# Designing an antibody Fv against a RimI-like enzyme

The target is the ribosomal protein S18 acetylase RimI-like enzyme from Sulfitobacter.

Target sequence: MTPVMIRPARALDAGKLADILAAANSTLEWLPDLYTSAEEIKLIGIMIEANWVRMAIVDDEIAGFIARKGTEIHALALRPNLQGTGVARTLMLDAQRNAKKLGLWSYQANDRATRFYGKAGFIEVARTDGADNDAHLPDIRFEWYREEV

Starting Fv, numbered sequentially along each chain: VH: EVQLQESGPSLVKPSQTLSLTCSVTGDSVTSEFWSWIRKFPGNKLEYMGYISTKGSTYYHPSLKSRISITRDTSKNQYYLQLNSVTTEDTATYYCARLSLDYWGQGTSVTVSS VL: DIVLTQSPATLSVTPGDSVSLSCRASQSVDFHLHWYQQKSHESPRLLIKYMALQESGIPSRFSGSGSGTDFTLSINSVETEDFGMYFCQQSSQRPKTFGGGTKLEIK

All structures and binding effects here are model predictions, so experiments could show something different.

## VH and the target's D129–H136 loop

Trial 1 makes VH F33E, replacing a CDR-H1 ring that rests against target D129, A131 and H136. Can this variant out-bind the parent sequence, the best design so far?

Result: No, it is predicted to fall far short. No reliable binding position emerges. Glutamate probably suffers from both losing the ring and bringing negative charge near target D129.

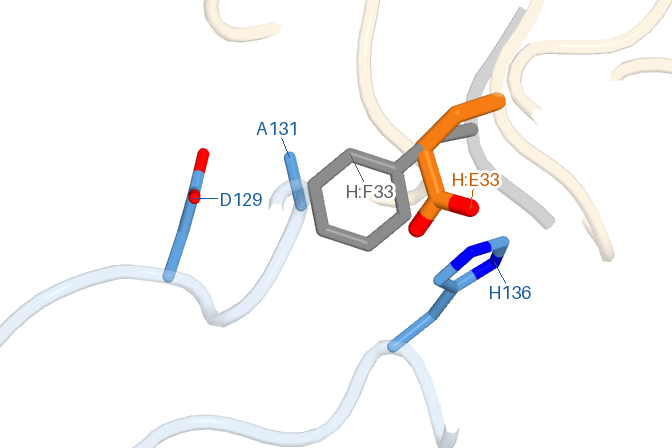
VH F33E near target D129, A131 and H136, with the old side chain gray, the new one orange and target residues blue. In every panel, a dashed line is a polar contact in that particular model; only those that persist from model to model count as bonds in the text.

Trial 2 combines VH F33N, at the same ring, with VH S56T, where serine grazes target D129. Is binding preserved?

Result: No, predicted binding is greatly reduced, and the Fv's placement is uncertain. Asparagine is neutral, hinting that the missing ring matters beyond charge, though S56T may contribute.

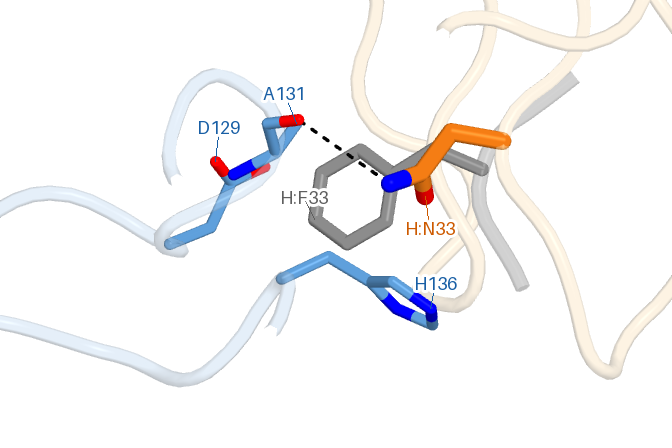
VH F33N near target D129, A131 and H136.

Trial 3 makes VH E32Q and VH Y50M. The glutamate hydrogen-bonds to target H136, while the tyrosine hydrogen-bonds to target D129 and lies against it and A131. Would this variant lose grip?

Result: Yes, its modelled grip loosens sharply, leaving no dependable pose. Methionine cannot replace the tyrosine hydroxyl, a plausible cause, although neither mutation is tested alone.

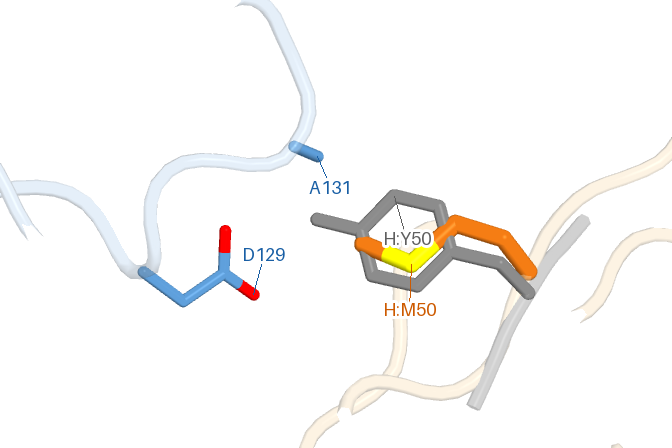
VH Y50M near target D129 and A131.

## Both chains around the acidic loop

Trial 4 pairs VH Y50M, at that D129-binding tyrosine, with VL Y50S. The VL tyrosine touches target Y35 and D134, hydrogen-bonding to the latter. Would the pair raise or lower binding?

Result: Lower it, and by a lot, the prediction says. VH M50 retains only target A131, and VL S50 hardly reaches target Y35 and L43. Both hydrogen bonds to the aspartates disappear, but the losses need not matter equally.

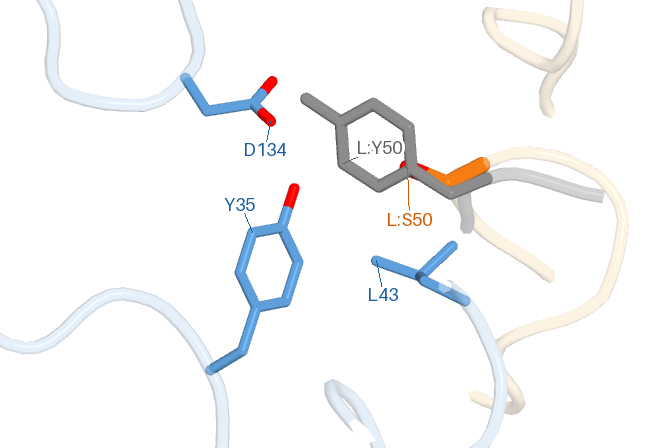
VL Y50S near target Y35, L43 and D134.

Trial 5 makes VH F33P and VH S52D. The ring covers target D129, A131 and H136, and the serine skims D129. Does this make a weaker binder?

Result: Yes, a much weaker one in the model, with no trustworthy placement. Proline offers less surface than phenylalanine, and the added aspartate may repel target D129.

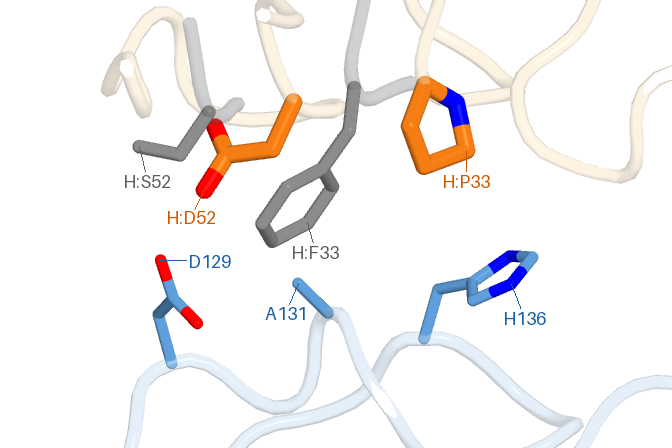
VH F33P and VH S52D near target D129, A131 and H136.

## The VL face and its neighbors

Trial 6 introduces VL D30R and VL L53R. The aspartate touches target W52 and forms a salt bridge with K69, while the leucine nestles among target Y35, E39, K42 and L43. How would these mutations change the interaction?

Result: They are predicted to weaken it severely, and the binding position is unresolved. Likely reasons are a positive charge facing target K69 and a long, charged side chain crowding the leucine's niche.

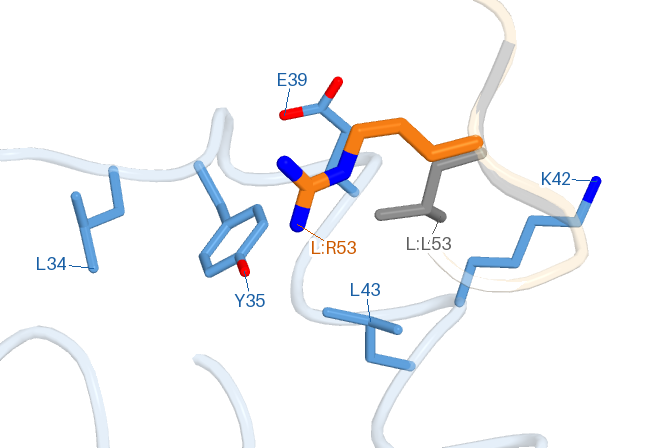
VL L53R, overlaid on the earlier design's pose, near target L34, Y35, E39, K42 and L43.

Trial 7 makes VL H32R and VL Q54L. The histidine has no consistent target contact, and the glutamine only brushes target E39. Can this variant out-bind the parent sequence?

Result: Yes, it is predicted to, and both mutations carry forward. VL R32 forms a salt bridge with target D134, while VL L54 stays peripheral. Arginine's reach and charge suit the acidic loop, making it the likelier contributor, though it is not tested alone.

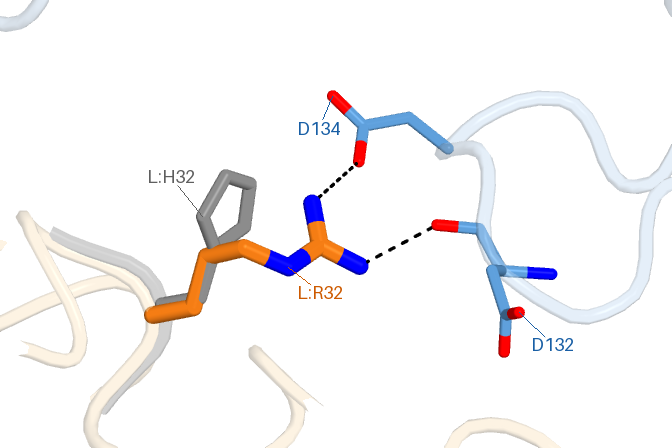
VL H32R near target D132 and D134.

Trial 8 makes VL Y50M alone, replacing the tyrosine that leans on target Y35 and hydrogen-bonds to D134. Is binding preserved?

Result: Preserved and improved, according to the model, so the mutation joins the parent sequence. Methionine only grazes target Y35 and L43, and these contacts do not explain the gain. Serine made similar contacts in trial 4, but there VL R32 was absent and VH Y50 was also mutated.

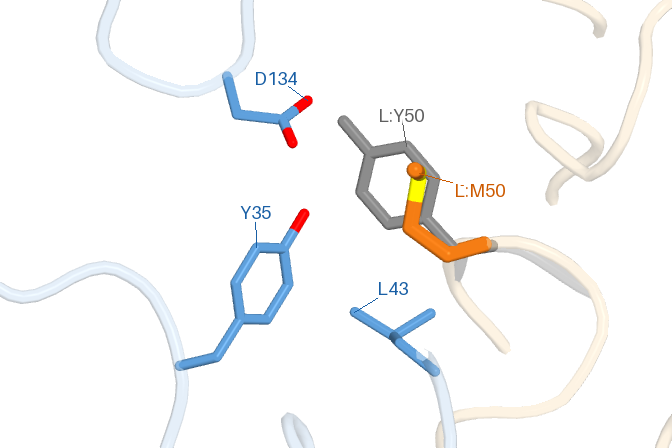
VL Y50M near target Y35, L43 and D134.

Trial 9 combines VH S52G and VL A52V. The serine sits at the edge of target D129, and the alanine just reaches target K42 and I46. Would this variant lose grip?

Result: No, its predicted grip tightens, and both mutations are kept. VL V52 settles against target K42 and I46, plausibly filling space along the helix. VH G52 makes no lasting contact, but VH S56 now touches and hydrogen-bonds to target D129, while VL R94 loses its salt bridge to that residue. Either mutation could be responsible.

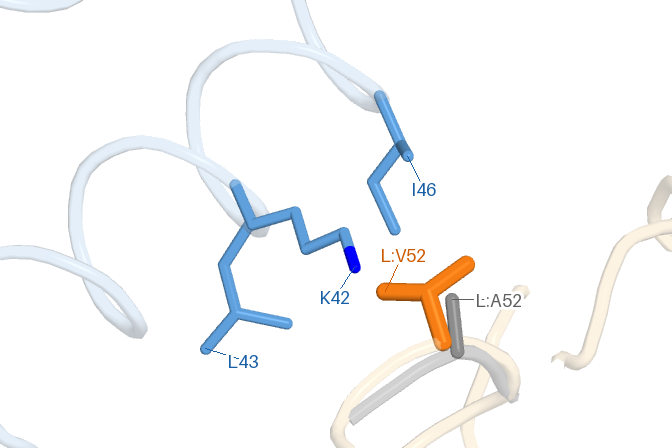
VL A52V near target K42, L43 and I46.

## Contacts at target E39 and D129

Trial 10 makes VH F33I and VL L54K. The ring still spans target D129, A131 and H136, and the leucine skims target E39. Would the pair raise or lower binding?

Result: Lower it substantially, by prediction. VH I33 keeps only target A131, and VL K54 remains marginal. VH S56 stops resting against target D129, and VL K49 loses its salt bridge to target E39. Hydrophobicity alone seems a poor substitute for the broad ring, though L54K may share the blame.

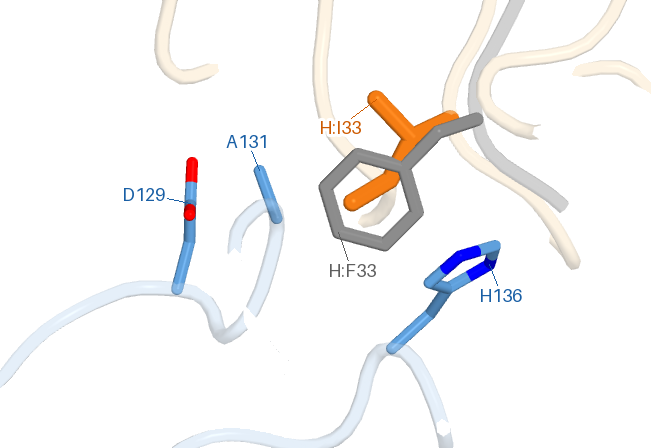
VH F33I near target D129, A131 and H136.

Trial 11 makes VL S28W and VL K49Y. The serine hydrogen-bonds to target K69, and the framework lysine forms a salt bridge with target E39. Does this make a weaker binder?

Result: Yes, a weaker predicted binder. VL W28 lies against target K69 and VL Y49 hydrogen-bonds to target E39, but VL D30 loses target W52 and its K69 salt bridge. The new aromatic residues apparently do not repay the lost charge pairing.

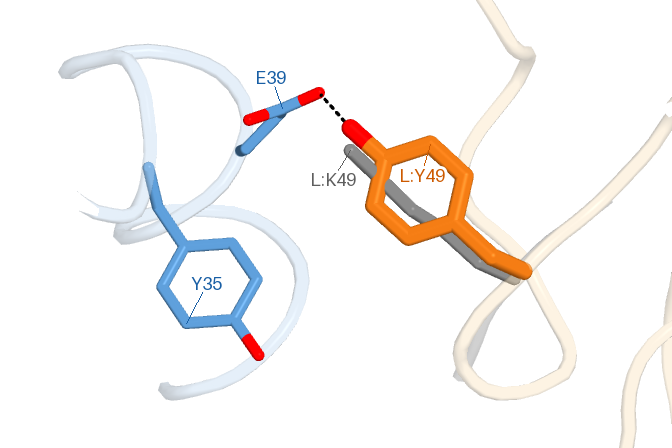
VL K49Y near target Y35 and E39.

Trial 12 pairs VH Y50F with VL K49Y, altering the tyrosine that binds target D129 and A131 and the lysine paired with target E39. How would the interaction change?

Result: It is expected to weaken greatly. VH F50 holds only target A131, and VH S56 fits less closely against target D129. VL Y49 touches target Y35 and hydrogen-bonds to E39, and VH E32 gains surface contact with target H136. Phenylalanine lacks only the hydroxyl, suggesting that group matters, although the lost salt bridge may also count.

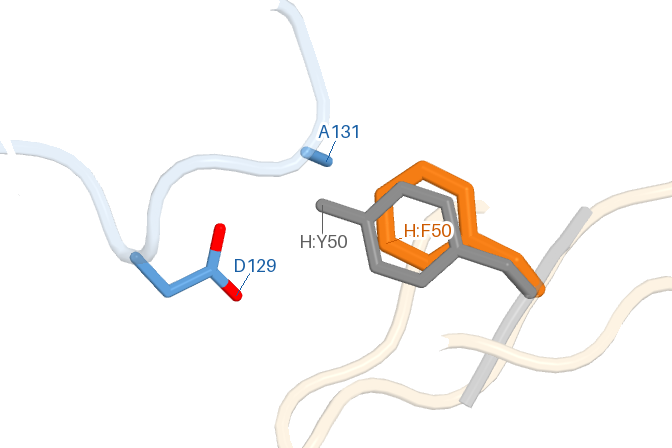
VH Y50F near target D129 and A131.

## The VH loops around target H136

Trial 13 makes VH Y50L and VH S99G. The tyrosine engages target D129 and A131, and the CDR-H3 serine hydrogen-bonds to target H136. Can this variant out-bind the parent sequence?

Result: No, it falls far short in the model. VH L50 scarcely reaches target A131, and VH G99 scarcely reaches target H136. VH S56 eases away from target D129, and the salt bridge from VL K49 to target E39 disappears. Removing both hydroxyls probably leaves the target loop poorly anchored.

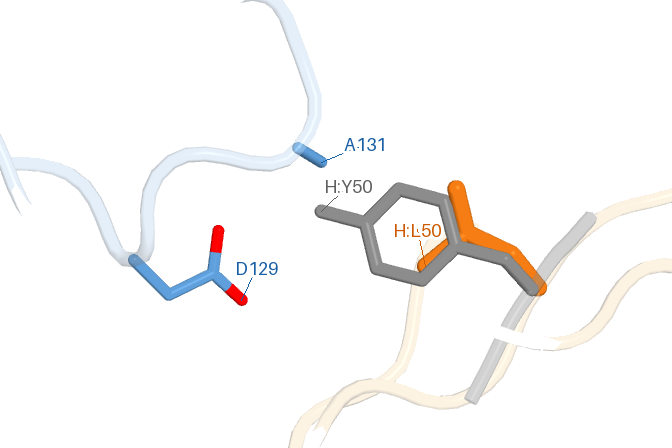
VH Y50L near target D129 and A131.

Trial 14 makes VH E32P and VH S99I, replacing residues that each hydrogen-bond to target H136. Is binding preserved?

Result: No, predicted binding is reduced. Both new residues touch target H136 without hydrogen-bonding. VH F33 gains target G130, while VH Y50 no longer lies against target D129. The histidine appears to prefer polar partners.

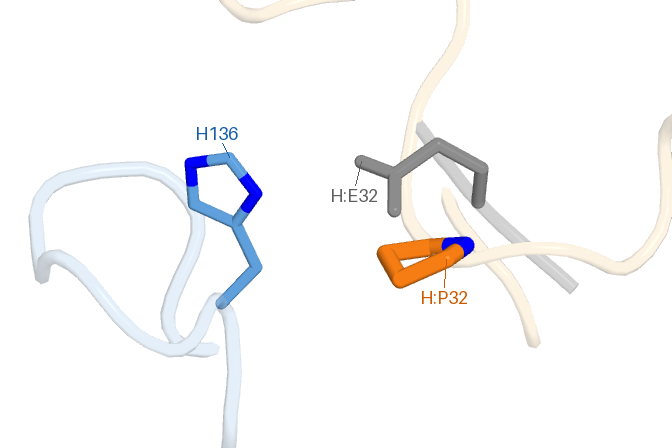
VH E32P near target H136.

## What this target wants

The best design comes from trial 9 and carries VH S52G with VL H32R, Y50M, A52V and Q54L. It is predicted to bind far better than the start, with a confidently modelled interface.

Final sequence: VH: EVQLQESGPSLVKPSQTLSLTCSVTGDSVTSEFWSWIRKFPGNKLEYMGYIGTKGSTYYHPSLKSRISITRDTSKNQYYLQLNSVTTEDTATYYCARLSLDYWGQGTSVTVSS VL: DIVLTQSPATLSVTPGDSVSLSCRASQSVDFRLHWYQQKSHESPRLLIKMMVLLESGIPSRFSGSGSGTDFTLSINSVETEDFGMYFCQQSSQRPKTFGGGTKLEIK

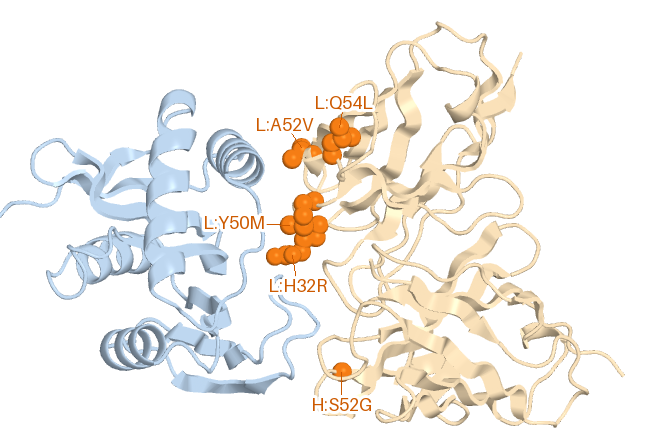
The final complex, with the target pale blue, the binder pale orange and side chains that differ from the start as orange spheres.

At the target's acidic loop, the predictions favor a broad ring at VH F33, with VH L98 also covering A131 and H136. They favor hydroxyls at VH Y50 and S56 for target D129, polar VH E32 and S99 for target H136, and arginines at VL 32 and 94 for target D134 and D132.

Along the target's helical surface, they favor hydrophobic VL F31, M51, V52 and L53, with methionine over tyrosine at VL 50. Nearby, VL K49 complements target E39, while VL S28 and D30 serve target K69.

Most mutations come in pairs, so individual effects remain uncertain. Overall, the predictions argue against removing the VH F33 ring or VH Y50 hydroxyl, putting like charges together, and trading established salt bridges or the H136 hydrogen bonds for bulk.